User: The target is the bacterial protein Dinitrogenase iron-molybdenum cofactor.

Target sequence: MKAAIATEGSRVAQHFGRCPHFTIVEIEGGSVISQERVVNPRAGPGSLPQFLKSQGIGLIICGGMGERAQVFFKQMGIDIILGVTGTIDEVVDNLTAGKLSGGKSLCPKGGGETVEPCDGKEER

Starting minibinder: SNVDIAKLNEKELIRLMLEDYEDFVELYREFLRDNGLSDDEMSNEAFEEKYDDFYDWIEEKKRELRQ

The predicted pose of the binder on its target:
Amino acid sequence: MKAAIATEGSRVAQHFGRCPHFTIVEIEGGSVISQERVVNPRAGPGSLPQFLKSQGIGLIICGGMGERAQVFFKQMGIDIILGVTGTIDEVVDNLTAGKLSGGKSLCPKGGGETVEPCDGKEER
Amino acid sequence: SNVDIAKLNEKELIRLMLEDYEDFVELYREFLRDNGLSDDEMSNEAFEEKYDDFYDWIEEKKRELRQ
Repeated sequence: MKAAIATEGSRVAQHFGRCPHFTIVEIEGGSVISQERVVNPRAGPGSLPQFLKSQGIGLIICGGMGERAQVFFKQMGIDIILGVTGTIDEVVDNLTAGKLSGGKSLCPKGGGETVEPCDGKEER
Repeated sequence: SNVDIAKLNEKELIRLMLEDYEDFVELYREFLRDNGLSDDEMSNEAFEEKYDDFYDWIEEKKRELRQ
């Protein structure tokens, strides 16, 4: 199973789409098979979904994600855990122990019509 | 655009994005142009924010074809 963790420095990023990096973790039988930090491609429309699908990602872990993006990734067969904070090491440990739990998005509800900014805006 | 709009549902749009990316990007750019939006909206983040509007525009185009 492969997971992508939205990453800023050594910690989980608050906004999935605006994070500078992803940490790609492959876990088999409760053990980390590989862990690699990659640059968020930040390219054109649909480039991030295309990238994550090409990497075989089945799970996304982040602090927050817009509601429309959540639906979009679920339609692609990618599960999501939101409301995650802490260091990457803590998240990986919890994930391998089966103790990683989610919560509400740490961004405001995001959709095409929302007037509430996602927490990933520059000044927020 | 080389895309057959009449065949586009959400599943086909995702397939286009993943398998025929150049055609997908051209379709999205057409949406931006038709709606007076600038190339600033070409980022992945902007696309995710505009997705529902983009898909509504596709459905409107499909409706126009049925006239």

Reply: All structures and effects here come from comparing computed predictions, not from measurements.

User: What does N44H do in the binder's third helix?

Reply: Predicted affinity falls. N44 hydrogen-bonds to the backbone of target A43 and G46 and rests against L48. The histidine variant cannot be placed reliably, but its ring may be too bulky for this loop.

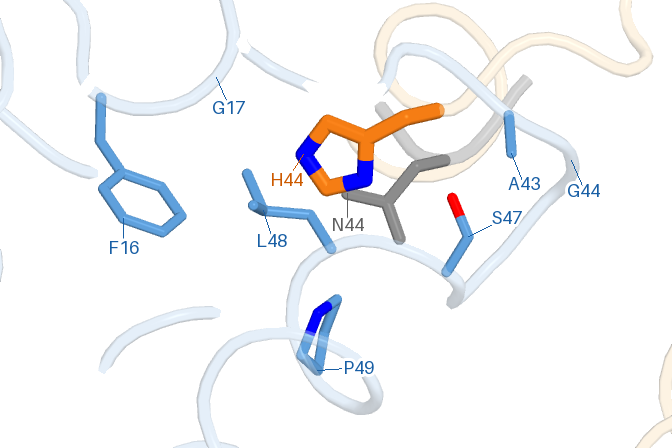
N44H near target A43, G44 and L48, with the old side chain gray, the new one orange and target residues blue. These views use one predicted model apiece and draw its polar contacts as dashes; the text goes by what most predictions agree on, which may be fewer bonds.

User: And I14L with Y21I, in the first and second helices?

Reply: The pair is predicted to bind worse. I14 lies against target F72 and Q75, while Y21 hydrogen-bonds to the target's P45 backbone, which an isoleucine side chain cannot do. The variant's pose is uncertain, and either mutation could be responsible.

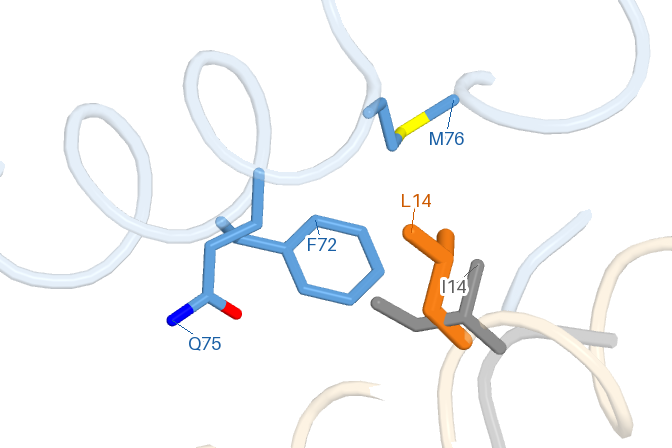
I14L beside target F72, Q75 and M76.

User: What about N44T?

Reply: It is predicted to be deleterious, and no dependable complex emerges. Threonine is polar but short and branched, so it may not reach the target backbone as asparagine does.

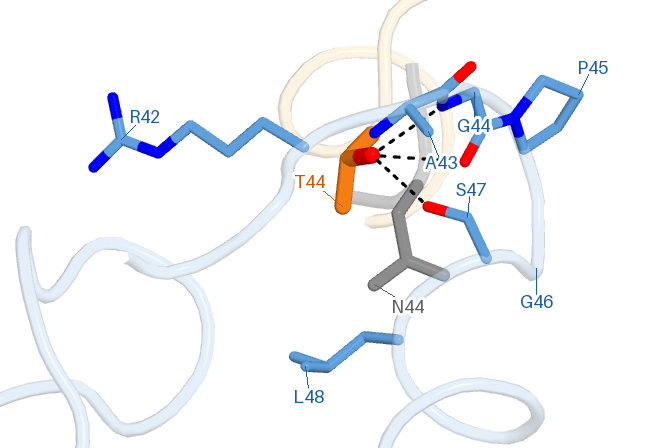
N44T beside target A43, G46 and L48.

User: How does Y21S fare together with E48K, in the third helix?

Reply: Predicted affinity falls sharply. Serine removes the Y21 ring, which touches target Q50, and lysine reverses the charge of a residue that only grazes target P49. Without a trustworthy pose, the cause stays open.

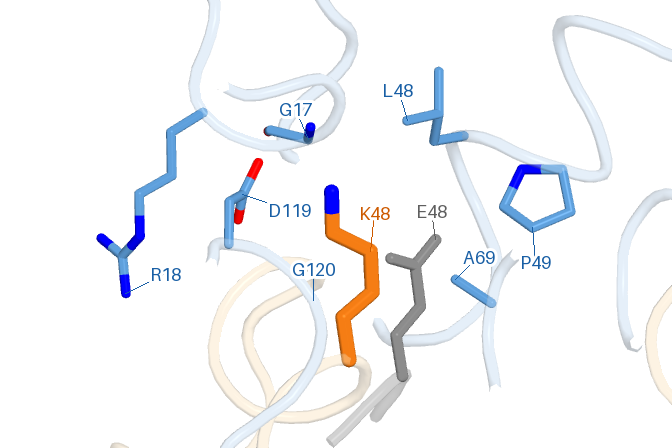
E48K near target R18, L48 and P49.

User: Suppose E10Q in the first helix accompanies Y28R in the second.

Reply: That variant is predicted to bind much worse, with no clear placement. E10 only brushes target Q75, whereas Y28 sits against target P45. Aromatic rings pack well on proline, so losing one is a plausible cause, though Y28R is not tested alone.

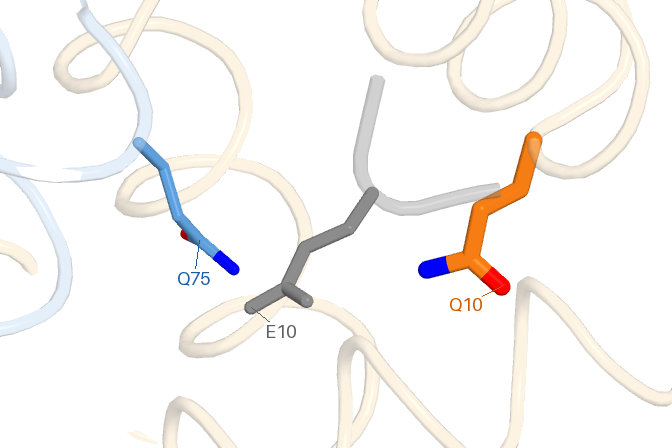
E10Q near target Q75, with the variant laid onto the earlier design's pose.

User: What happens with E48I?

Reply: It is predicted to be neutral. Isoleucine reaches target F16, G17, P49 and F73, a largely nonpolar patch that glutamate scarcely touches. However, binder N44 loses its hydrogen bond to target G46, and binder D52 its salt bridge to target R68, perhaps cancelling the gain. The starting design remains the reference.

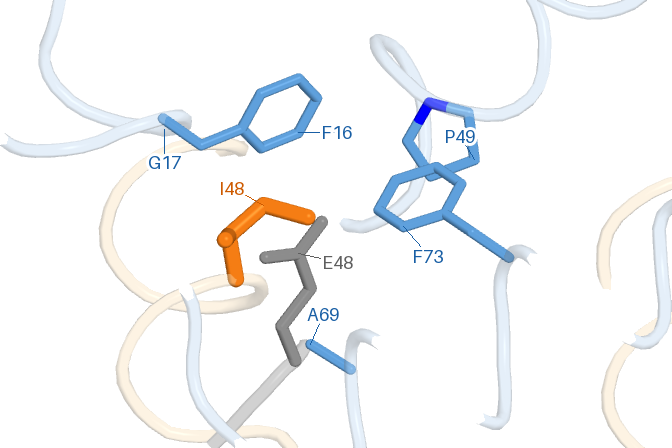
E48I among target F16, G17, P49 and F73.

User: And Y28F with E45L, in the third helix?

Reply: Predicted affinity holds about steady. Phenylalanine keeps the contact with target P45, while leucine gives up the E45 salt bridge to target R18 and hardly touches that residue. Neither the hydroxyl nor the salt bridge seems essential, unless the effects offset each other.

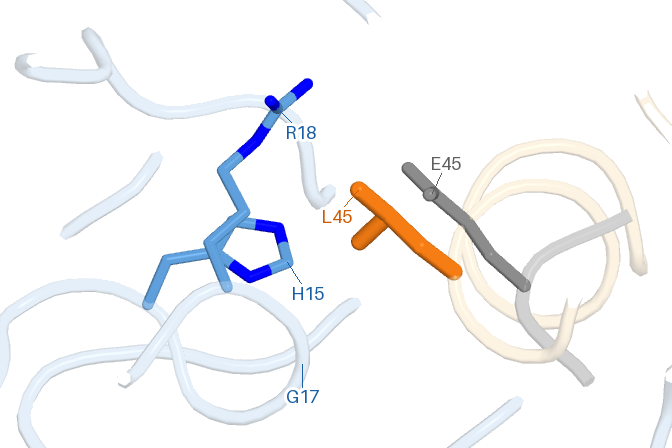
E45L near target H15, G17 and R18.

User: What does L18I do in the first helix?

Reply: The predicted effect is neutral. The side chain trades contact with target Q50 for M76, apparently an even exchange between similarly sized nonpolar residues.

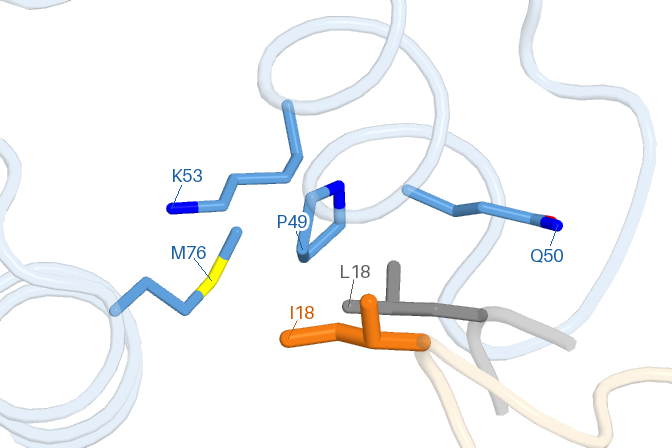
L18I near target Q50 and M76.

User: How about M17L in the first helix with F24Q in the second?

Reply: Together they are predicted to be strongly deleterious. M17 spans target G46, P49 and F72, and F24 covers target P45. Leucine has less reach and glutamine is polar, so either could spoil the packing, but the pose is too uncertain to tell.

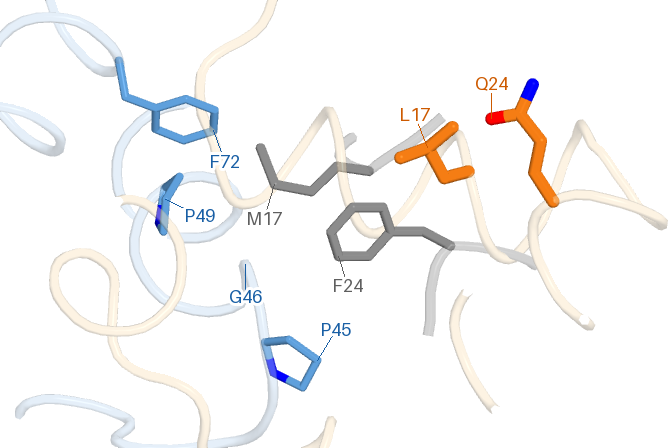
M17L and F24Q near target P45, G46, P49 and F72, with the variant laid onto the earlier design's pose.

User: What about E48W?

Reply: Predicted affinity rises, and this becomes the reference. Where glutamate merely skims target P49, tryptophan contacts F16, G17, L48, P49, A69, F72 and F73. Its broad double ring seems to fill this hydrophobic pocket more completely than isoleucine, outweighing some lost contacts at binder M17 and N44.

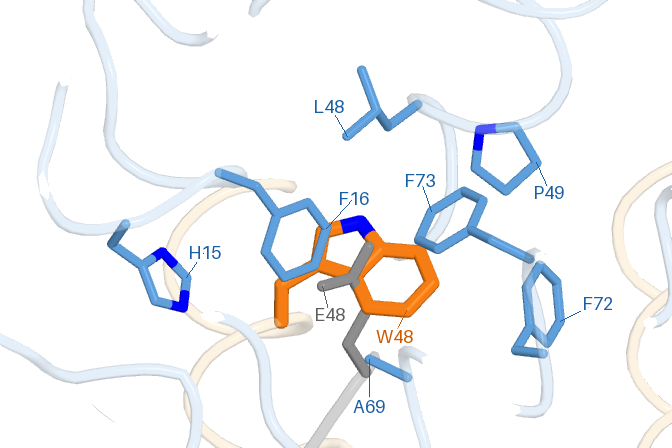
E48W among target F16, L48, P49, A69, F72 and F73.

User: What does W48Q do from there?

Reply: It is predicted to bind worse. Of the pocket residues, glutamine touches only target G17. Binder M17 and N44 recover their contacts, but that apparently cannot make up for leaving the nonpolar surface uncovered.

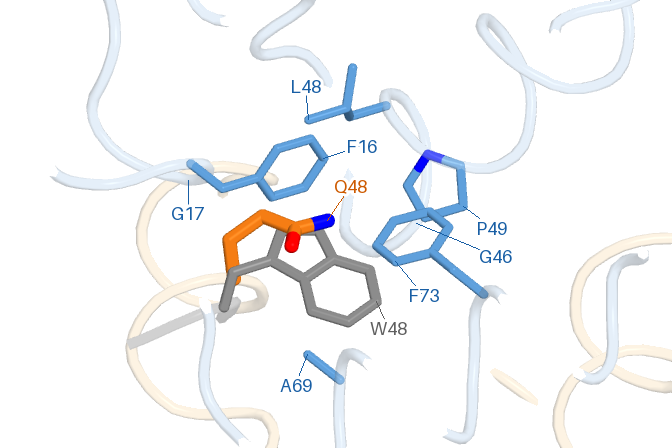
W48Q near target F16, G17, P49 and F73.

User: And F24H with M42K, in the loop before the third helix?

Reply: Predicted affinity drops steeply, and the binder has no reliable placement. Both original residues lie against target P45, with F24 also touching G46. More polar side chains probably suit that surface poorly, though their separate effects are unknown.

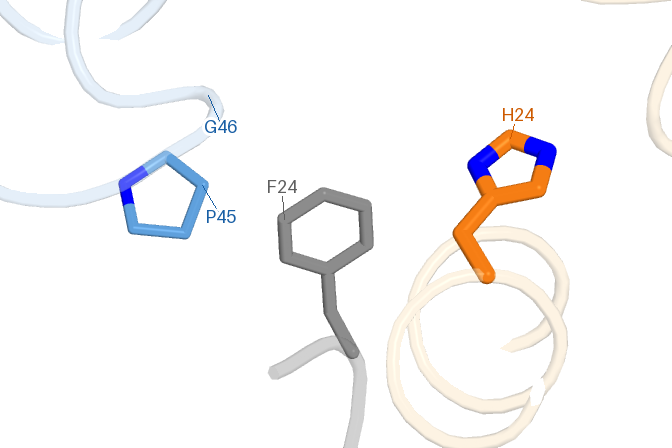
F24H near target P45 and G46, with the variant laid onto the earlier design's pose.

User: How does W48F compare with the reference?

Reply: It is predicted to be deleterious. Phenylalanine keeps target P49 and A69 but loses the rest of the pocket, including F16, F72 and F73. Being aromatic seems insufficient without tryptophan's size.

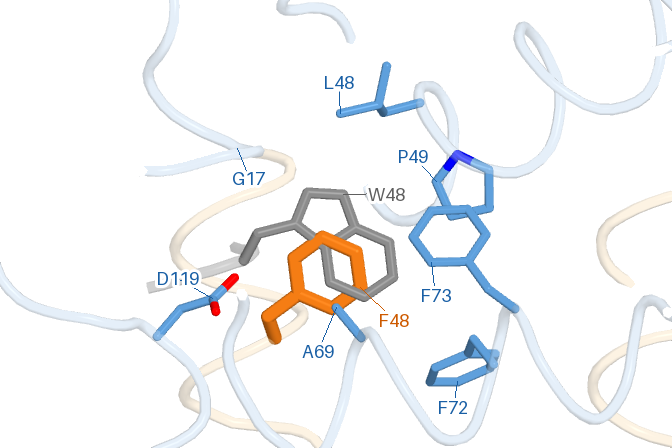
W48F near target P49, A69, F72 and F73.

User: What about S43T in the loop with F47H in the third helix?

Reply: This variant is predicted to bind better and becomes the reference, keeping W48. Histidine preserves phenylalanine's packing against target P45 and G46 and adds a hydrogen bond to the G46 backbone. Threonine, like serine, only skirts target A43 through P45, and binder M17 regains target G46 and P49. The new bond may help, but neither mutation is isolated.

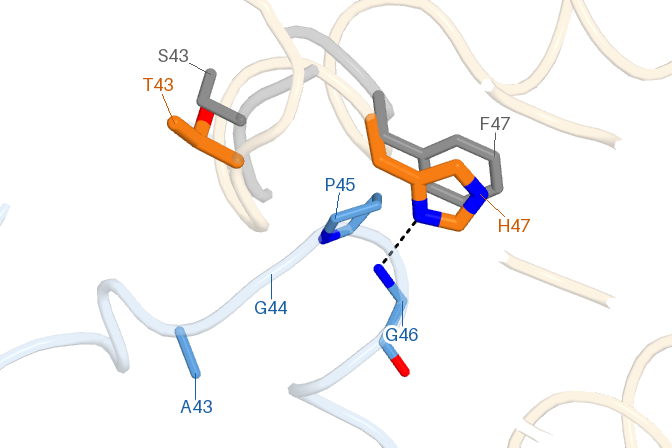
F47H and S43T beside target A43, G44, P45 and G46.

User: Now Y28F with Y51I, in the third helix?

Reply: A large fall in affinity is predicted. F28 still meets target P45, but Y51 lies across target R68, A69 and F72, whereas isoleucine just grazes R68. That lost packing is the likelier cause, since Y28F also appears in a neutral pair, although the evidence is indirect.

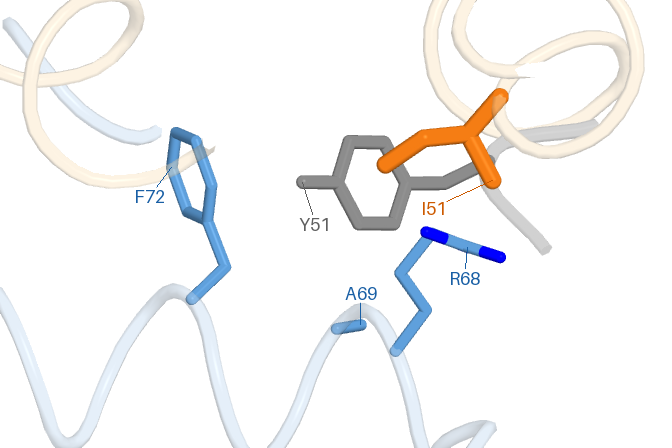
Y51I near target R68, A69 and F72.

User: And Y55M, further along that helix?

Reply: It is predicted to bind worse. Both side chains touch target R68, so the contacts do not explain the drop. A flat ring may simply suit arginine better than a flexible chain.

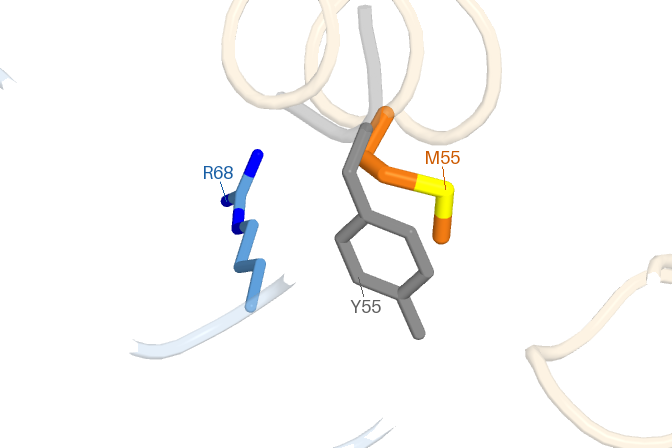
Y55M beside target R68.

User: What does N44D do?

Reply: It is predicted to be beneficial and joins the reference. Asparagine here hydrogen-bonds to the backbone of target A43, G44, S47 and L48, while aspartate bonds to that of G46, S47 and L48. Aspartate keeps nearly the same shape, and its negative charge probably suits the backbone NH groups where this target helix begins. The gain comes despite binder H47 losing its bond to target G46.

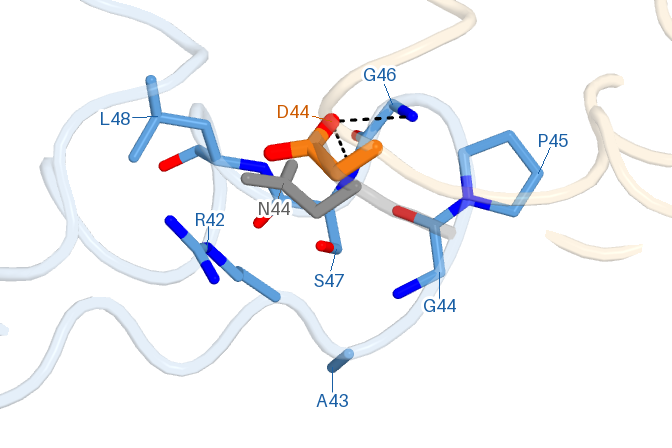
N44D beside target G46, S47 and L48.

User: What does W48F do in this background?

Reply: Here it is predicted to be strongly deleterious. Phenylalanine retains target P49, A69 and F72 but misses F16 and F73, and binder L18 loses contacts with target P49 and Q50. Again, the smaller ring appears to underfill the pocket.

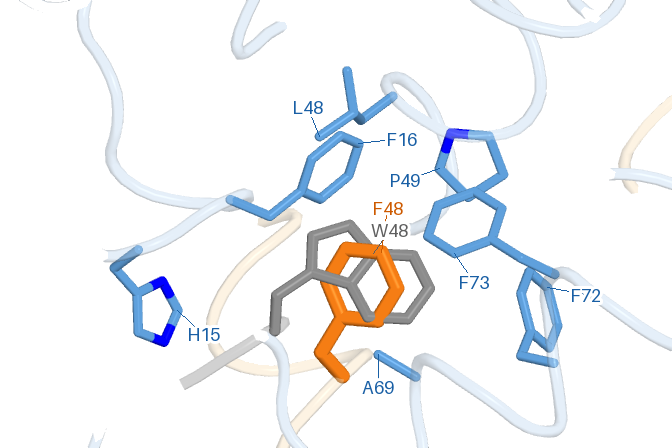
W48F near target F16, P49, A69, F72 and F73.

User: And D44A?

Reply: Predicted affinity falls. Alanine touches target R42 but gives up the hydrogen bonds to G46, S47 and L48, as expected for a methyl side chain. Binder H47 regains its bond to target G46, which seemingly does not compensate.

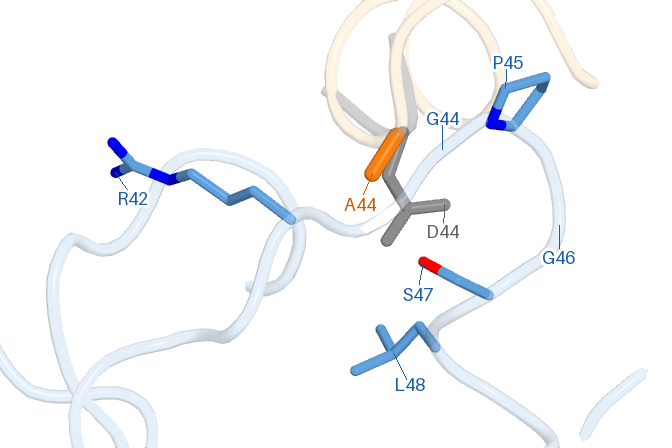
D44A near target R42, G46, S47 and L48.

User: Which design is best overall?

Reply: The one carrying S43T, N44D, F47H and E48W. It is predicted to bind far better than the start, with a confidently modelled interface.

Final sequence: SNVDIAKLNEKELIRLMLEDYEDFVELYREFLRDNGLSDDEMTDEAHWEKYDDFYDWIEEKKRELRQ

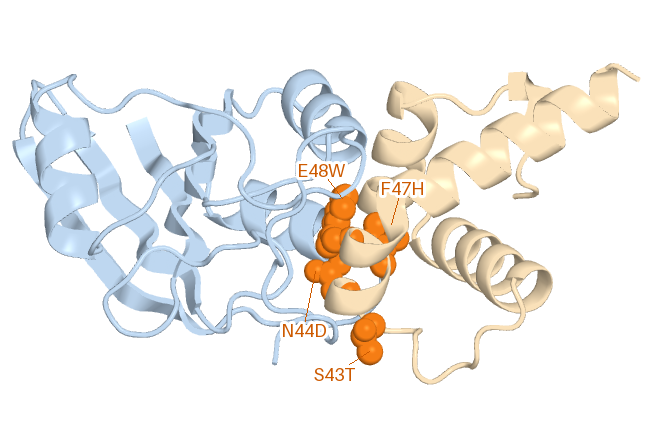
The final complex, with the target pale blue, the binder pale orange and side chains that differ from the start as orange spheres.

User: What does this target want from a binder?

Reply: The predictions most clearly favor tryptophan at binder position 48, filling the pocket of target F16, P49, A69, F72 and F73, and aspartate at 44, hydrogen-bonding to the target backbone from G46 to L48. They also favor keeping Y55 against target R68.

Evidence from paired mutations is less direct. It supports rings at binder positions 21, 24, 28 and 47, with M42, around target P45, along with Y51 across target R68, A69 and F72, and nonpolar I14 and M17 against target F72. Binder position 18 tolerates isoleucine, and the salt bridge from 45 appears dispensable.

The predictions argue against smaller or polar replacements for W48, against histidine, threonine or alanine at 44, and, more tentatively, against making binder positions 24, 28 and 42 polar or charged.